Interviewer: This site mixes oily leucine and phenylalanine side chains with glutamines, histidines and glutamates on a mostly helical surface. How does an antibody cover the oily parts while satisfying the polar groups between them? The target is a commelinid plant protein annotated as angiotensin-converting enzyme 2.

Its sequence is: MGESSSASYIRMVQHLIEQCLLFHMSKDECIEALSKHANIKPVITSTVWKELEKENKEFFRAYMKDQEEKALEMEAMERIQKMLAEYAAKDPDNED

The starting antibody Fv is: VH: QVHLVQSGAEVKEPGSSVTVSCKASGGTLFTDGFSWVRQAPGQGLEWMGGILPILEVATSAQRFQGRVTFTADESTTTVYMDLSSLRSDDTAVYYCARLTTFRSGGFGLTLLRRLDSWGQGTLVTVSS VL: EIVMTQSPATLSLSSGERATLSCRASRSIGTAVAWYQQKPGQAPRLLIYDASKLATGFSARFAGSGSGTEFTLTISSLQSEDSAIYYCQQENVFPPITFGQGTKVEIK

In silico complex, binder last:
């Protein structure tokens, strides 16, 4: 190992953020998870995340767009499921 | 080098449950994500889901939600897949595989959703 | 979900011939494609990633190309050890990971 312990630590934080990205976690979810489970201060995660954004602008643009689309789809599905449940409860006459 | 060694073949009755283990050694295993992929006889590959052990985060394919659970044991560096309510069409070889984007330096991402190391597979047979 | 469609289902060629395997995505995915080689009785092995990058441990006889919706795996001079099933995988959306149905390559 030729790295300082600070450099090795930052590489570990970057690796964990990259894993969070694979699991489609938001920035806030990533910060919370790394703090809770890996004892990494939020300011460190946020700083490394910002450096990743700066170096990988096209990836993060697509990532945030995809997360927004999935959130909208989930809202729509929840509304449809709620409407169907309300309709079934309201009309007990279940034909065919 | 990461080595993934899975538990042995299983024969199960319909309606029962199975747990397949996958022991990881070598590399930075505690911080890696893992996926599970199955392959029915003569068929293609089907992704079942995955886990990021250090952060206790798991995701599963929609068709398995409610039947599959992914867990990990840090002390033994082992990940697990539990599949319940087994039926005959669950007969397959079950693979664990590592998800990785690790790079040697810089802040460029190598974030490709690929499976670079695979276990040997575990045949689970669900009798009729 | 993104559907990956491979063709042909089986490709039967003589040793030394050029094999060309196709993979089509149901929507544009840039270069977000991986290829896997699976020999009988073995686990799949990552062969190609990011459409064209060769994984460690494979001969330069294997080459990947394509972008958008059309992707190709080429084996420039087919050898007996290349007899396997080849799967493409989209890397664009996760979850889920989705695979093509596979192309079986045989030596006559």
């Amino acid at each position: 190992m030729g790295e300082s312990s600070s450099a090795s630590y930052i590489r570990m934080v970057q690796h964990l953020i990259e894993q969070c990205l694979l699991f489609h976690m938001s920035k806030d979810e990533c910060i919370e998870a790394l703090s809770k489970h890996a004892n990494i201060k939020p300011v460190i995660t946020s700083t490394v995340w910002k450096e990743l954004e700066k170096e990988n602008k096209e990836f993060f643009r697509a990532y945030m767009k995809d997360q927004e689309e999935k959130a909208l789809e989930m809202e729509a599905m929840e509304r449809i499921q709620k409407m169907l449940a309300e309709y079934a409860a309201k009309d007990p006459d279940n034909e065919d | 080098q990461v080595h993934l060694v899975q538990s042995g073949a299983e024969v199960k009755e319909p309606g029962s449950s199975v747990t397949v283990s996958c022991k990881a050694s070598g590399g930075t295993l505690f911080t890696d994500g893992f996926s599970w992929v199955r392959q029915a006889p003569g068929q293609g590959l089907e992704w079942m889901g995955g886990i990021l052990p250090i952060l206790e985060v798991a995701t599963s394919a929609q068709r398995f939600q409610g039947r599959v659970t992914f867990t990990a044991d840090e002390s033994t560096t082992t990940v697990y897949m539990d599949l319940s309510s087994l039926r005959s069409d669950d007969t397959a070889v079950y693979y664990c595989a590592r998800l990785t984007t690790f790079r040697s330096g810089g802040f460029g991402l190598t974030l490709l959703r690929r499976l670079d190391s695979w276990g040997q597979g575990t045949l689970v047979t669900v009798s009729s | 979900e993104i559907v990956m469609t491979q063709s042909p289902a089986t490709l039967s060629l003589s040793s030394g011939e050029r094999a060309t395997l196709s993979c089509r995505a149901s929507r544009s995915i840039g270069t977000a494609v991986a290829w896997y080689q699976q020999k009988p009785g073995q686990a799949p092995r990552l062969l190609i990633y990011d459409a064209s990058k060769l994984a460690t441990g494979f001969s330069a006889r294997f080459a990947g190309s394509g972008s958008g919706t059309e992707f190709t795996l080429t084996i420039s001079s087919l050898q007996s050890e290349d007899s396997a099933i080849y799967y493409c995988q989209q890397e664009n959306v996760f979850p889920p990971i989705t695979f093509g149905q596979g192309t079986k390559v045989e030596i006559k």

Designer: All the structures and binding outcomes here are computational estimates, and none has been measured. Numbering runs sequentially along each chain rather than following an antibody scheme. Binder residues are labelled heavy or light, and the rest belong to the target. The starting design is our current lead.

Interviewer: In what direction, if any, would heavy T31Y with heavy T101L move binding?

Designer: Predicted binding stays put. In CDR-H1, the tyrosine keeps the backbone hydrogen bond to target H15, adds one to Q19 and trades contact with L16 for M12. In CDR-H3, the leucine reaches E18 and Q19 as well as L22, but heavy L111 loses L22. The new contacts bring no net gain, so neither edit is kept.

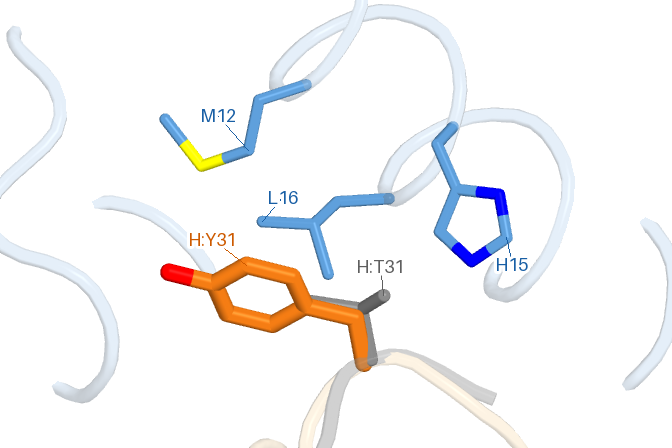
Heavy T31Y is shown with target M12, H15 and L16, with the old side chain gray, the new one orange and target residues blue. Here and below, any dashes link polar atoms that lie close in one sampled model; the text follows the consensus of the predictions, so the two can differ.

Interviewer: Is the variant with heavy L55H, G106S and L111M an upgrade over the current lead?

Designer: No, it's a predicted downgrade. Heavy L55, in CDR-H2, rests against target A33 and L34, whereas histidine moves to L16, Q19 and C20 and hydrogen-bonds to the L16 backbone. The other edited positions keep their contacts, so I suspect the lost nonpolar contact, though that edit isn't isolated.

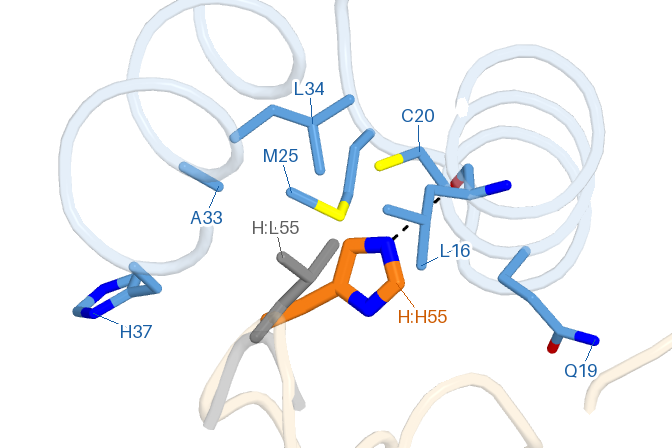
Heavy L55H is shown with target L16, Q19, C20, A33 and L34.

Interviewer: If we swap in heavy I51L and E56A, does the binder hold on any differently?

Designer: Not really; the modelled hold is as before. Heavy position 51 only grazes target F23 with either side chain. Alanine gives up most of heavy E56's contact with H37, which suggests that contact contributes little.

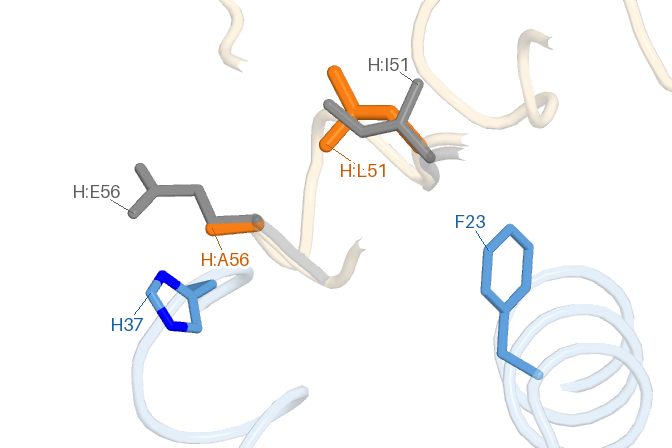
Heavy E56A and I51L are shown with target F23 and H37.

Interviewer: Which way would heavy G106S, F107R and G108T move binding?

Designer: Neither way, by the prediction. Heavy F107 lies against target I10, E51, L52 and E55, with a backbone hydrogen bond to N56. Arginine only skims E55 and N56, the serine loses glycine's backbone bond to Q14, and the threonine stays marginal. The contacts don't explain why so much can go at no apparent cost.

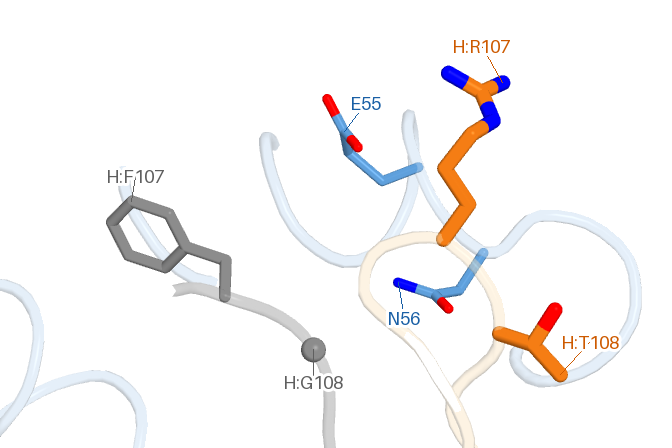
Heavy F107R and G108T are shown with target E55 and N56, with the old binder laid onto the new pose.

Interviewer: Are heavy L52T, L55N and E56T an upgrade?

Designer: No, they compute as a downgrade. In the current lead, heavy L52 covers target Q19 and F23, heavy L55 meets A33 and L34, and heavy E56 meets H37. The variant can't be placed reliably, so its contacts are unknown. Replacing both leucines with polar residues plausibly removes the nonpolar surface that CDR-H2 offers this patch.

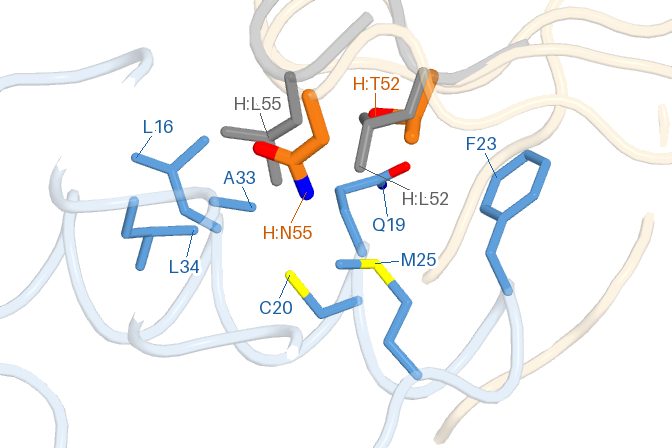
Heavy L55N and L52T are shown with target Q19, F23, A33 and L34.

Interviewer: With heavy F102A and F107R, does the grip change?

Designer: No, the predicted grip is about the same. Heavy position 102 has no stable contact before or after. Arginine again gives up the contacts of heavy F107, and heavy G106 loses its bond to target Q14. That aromatic ring looks more dispensable than its many neighbours would suggest.

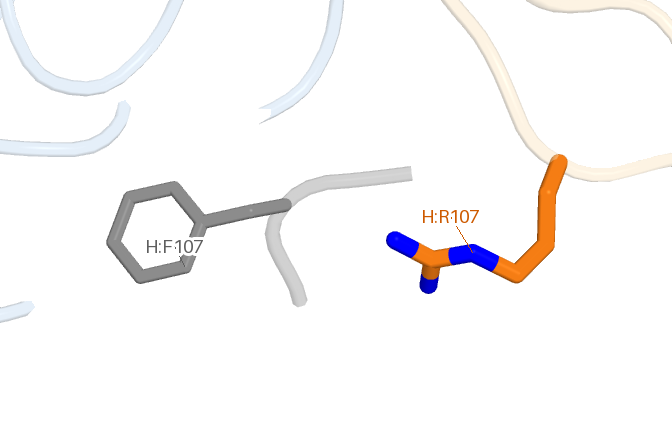
Heavy F107R is shown with the old binder laid onto the new pose and no target residue close enough to draw.

Interviewer: Where would heavy L55Y with heavy F107G take binding?

Designer: Downward, in the model. Tyrosine keeps target A33 and L34 and adds C20 and H37, while glycine loses the phenylalanine's contacts. The backbone bonds from heavy T31 to H15 and heavy G106 to Q14 also disappear. The bulky tyrosine may shift the fit, or glycine may loosen CDR-H3; I can't separate the two.

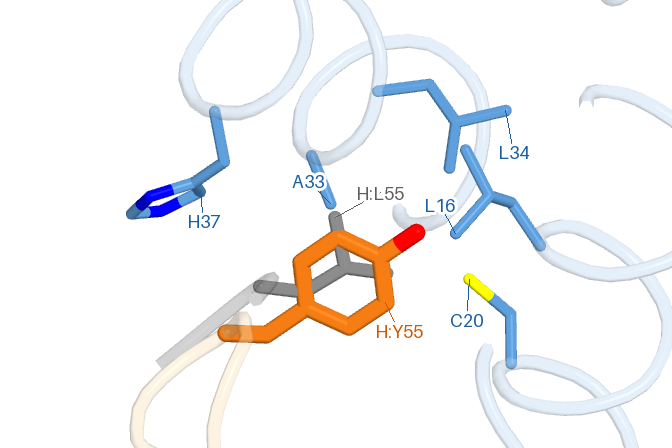
Heavy L55Y is shown with target C20, A33, L34 and H37.

Interviewer: Do heavy G33Y and light F94Y improve on the current lead?

Designer: No, they're a predicted sideways move, and the starting design still leads. Heavy G33 only brushes target Q19, and tyrosine there reaches F23. In CDR-L3, however, light Y94 loses the phenylalanine's contacts with L22 and F23 and its backbone bond to H24. Gain and loss may cancel.

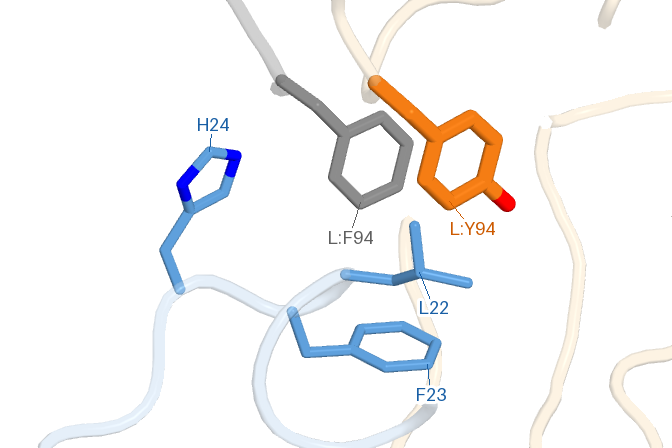
Light F94Y is shown with target L22, F23 and H24.

Interviewer: If we swap in heavy L111P, heavy R114K and light F94L, is the hold any different?

Designer: Yes, it's predicted to hold on better, and this becomes the current lead. Light L94 moves to target A62, Y63 and D66, while light V93 takes over contact with L22 and the backbone bond to H24. Heavy P111 keeps F59 but gives up E18, L21 and L22, and heavy position 114 stays off the interface. Heavy L55 also gains a backbone bond to H37. The wider reach of CDR-L3 may help, as may proline stiffening CDR-H3, but no single edit can take the credit.

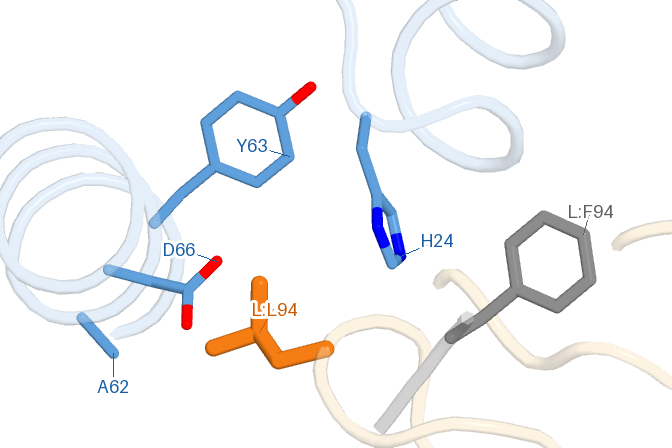
Light F94L is shown with target H24, A62, Y63 and D66, with the old binder laid onto the new pose.

Interviewer: In what direction would heavy G33V, F107L and G108H move binding from there?

Designer: Computed binding stays level, so they aren't kept. Valine exchanges glycine's backbone bond to target Q19 for contact with Q19, L22 and F23. Leucine retains target E51, L52, E55 and N56 but loses I10 and Q14, and histidine hardly engages. Light V93 also lets go of L22 and H24, perhaps offsetting what valine adds.

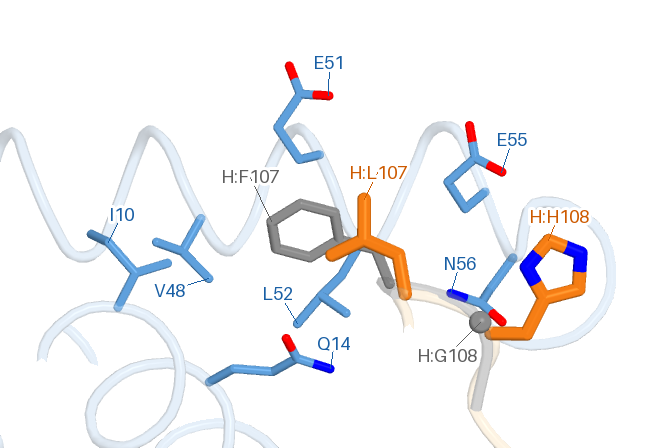
Heavy F107L and G108H are shown with target I10, Q14, E51, L52, E55 and N56.

Interviewer: Is the variant with heavy G33D, L55I and G106S a step up?

Designer: No, it's a predicted step down. Aspartate sits against target Q19 and F23 without the backbone bond, isoleucine gains M25 but loses L34 and the bond to H37, and serine loses the bond to Q14. A charge beside oily F23 could be costly, as could the altered branching at heavy 55. Heavy G106S also appears in a neutral variant, making it a weaker suspect.

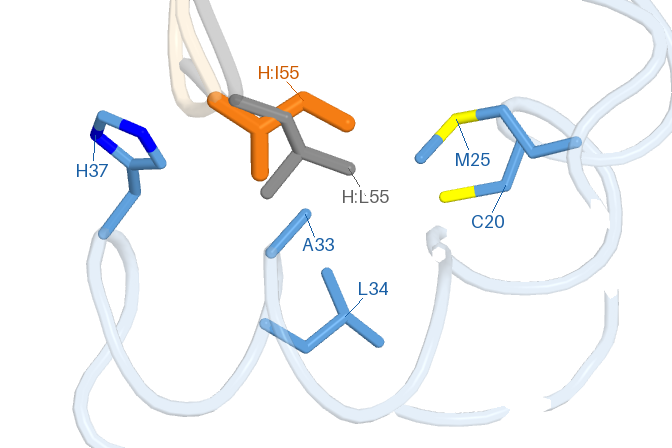
Heavy L55I is shown with target M25, A33, L34 and H37.

Interviewer: Does the binder hold on differently with heavy F34I and light A55E?

Designer: Yes, the modelled hold is better, and both edits join the current lead. The contacts don't explain it. Heavy F34, in CDR-H1, only grazes target F23, and isoleucine makes no lasting contact. Light position 55, in CDR-L2, makes none in either form. An indirect effect on loop positioning is possible.

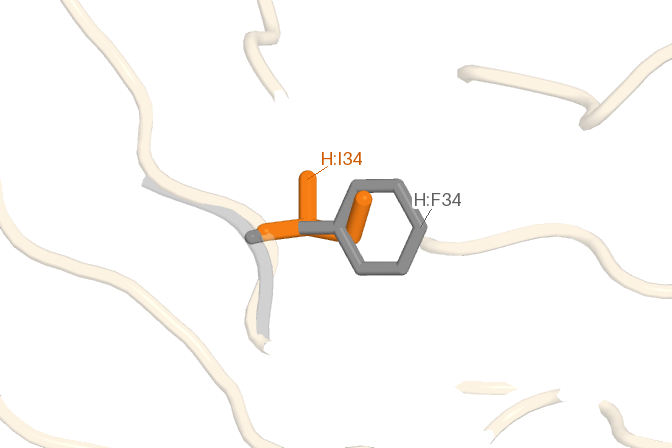
Heavy F34I is shown with no target residue close enough to draw.

Interviewer: Which way would heavy G33H, R103K and L109H move binding?

Designer: Sharply downward, by the prediction. Heavy L109 touches target E18 and makes a backbone bond to N56, whereas histidine merely brushes N56. Heavy H33 meets L22 and F23 but loses the Q19 bond. Lysine keeps the arginine's salt bridge to E18 while losing Q14, and heavy G106 loses its Q14 bond too. Losing backbone bonds in both loops together may account for the drop.

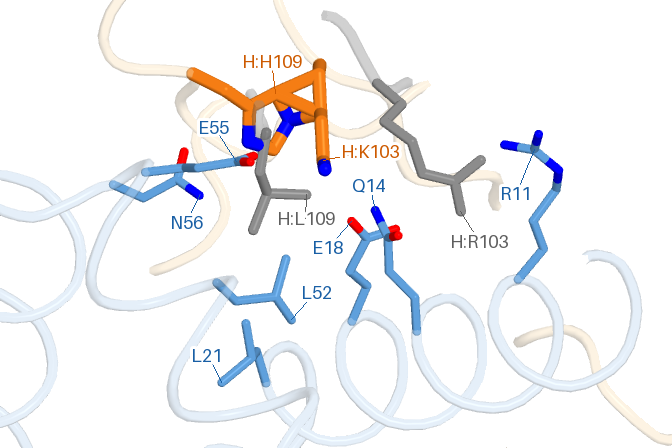
Heavy R103K and L109H are shown with target R11, Q14, E18 and N56.

Interviewer: Are heavy T31Y, D32R and L52K an upgrade?

Designer: No, they're a large predicted downgrade, with no trustworthy bound arrangement. In the current lead, heavy T31 and D32 hydrogen-bond to target H15, and heavy L52 covers Q19 and F23. Heavy T31Y is tolerated in an earlier variant, so I suspect the new positive charges. One replaces a partner of H15, and the other replaces a nonpolar partner of F23.

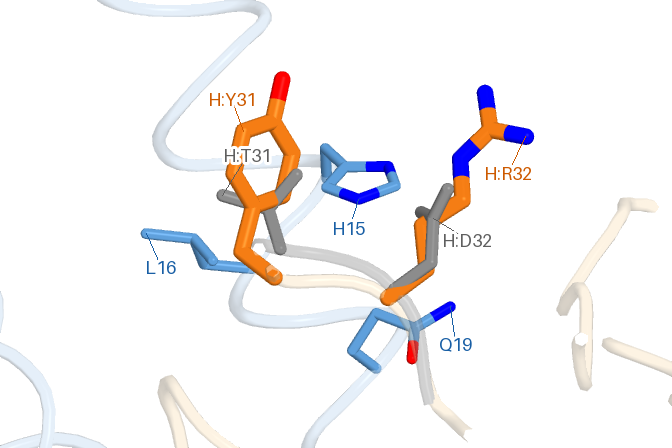
Heavy D32R and T31Y are shown with target H15, L16 and Q19, with the variant laid onto the earlier design's pose.

Interviewer: If we swap in heavy F102G, light E91Q and light V93I, does the hold change?

Designer: Yes, it's expected to hold on better, and these edits are kept. Light I93 has the same partners as valine, touching target L22 and F59 with a backbone bond to H24. The other edited positions make no stable contact before or after, though heavy R103 now also lies against E18. A fuller fit from isoleucine or a shift in CDR-H3 might contribute.

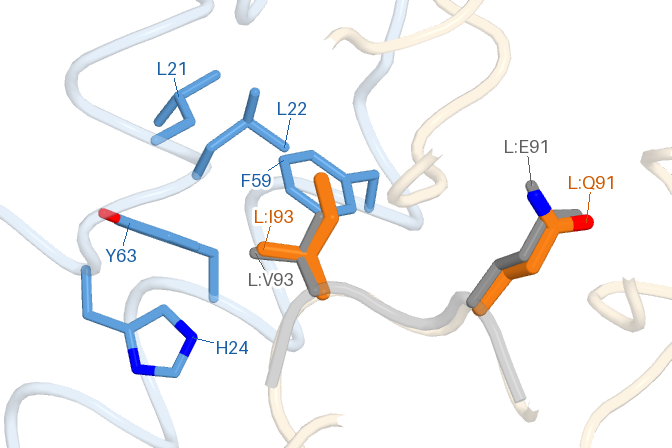
Light V93I and E91Q are shown with target L21, L22, H24, F59 and Y63.

Interviewer: Which design is best overall?

Designer: That one, whose predicted binding is far better than the start's, with a confidently modelled interface. It carries heavy F34I, F102G, L111P and R114K, and light A55E, E91Q, V93I and F94L.

Its sequence is: VH: QVHLVQSGAEVKEPGSSVTVSCKASGGTLFTDGISWVRQAPGQGLEWMGGILPILEVATSAQRFQGRVTFTADESTTTVYMDLSSLRSDDTAVYYCARLTTGRSGGFGLTPLRKLDSWGQGTLVTVSS VL: EIVMTQSPATLSLSSGERATLSCRASRSIGTAVAWYQQKPGQAPRLLIYDASKLETGFSARFAGSGSGTEFTLTISSLQSEDSAIYYCQQQNILPPITFGQGTKVEIK

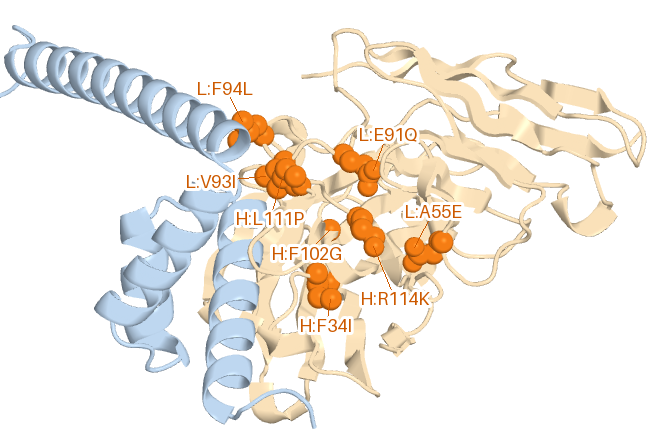
The whole final complex is shown with the target pale blue, the binder pale orange and side chains that differ from the start as orange spheres.

Interviewer: So what does this target want from a binder?

Designer: The predictions favor nonpolar cover for target L22 and F23, supplied by heavy L52, V57 and L99 and light I93. They favor leucine at heavy 55, against M25, A33 and L34; every variant replacing it fares worse, though always alongside other edits. The preferred combination also sets heavy P111 against F59 and light L94 against A62, Y63 and D66.

Around that oily centre, they favor keeping the polar partners. Heavy T31 and D32 bond to H15, the backbones of heavy G33 and L99 to Q19, that of heavy L109 to N56 and that of light I93 to H24. Heavy R103 supplies a positive charge for E18.

They argue against combinations that put polar or charged residues at heavy 52, reverse the charge at heavy 32, or place histidines at heavy 33 and 109. Heavy 56 tolerates alanine, and heavy 107 tolerates arginine or leucine. Some favored variants change residues that hardly meet the target, so added contact alone is a poor guide to predicted binding.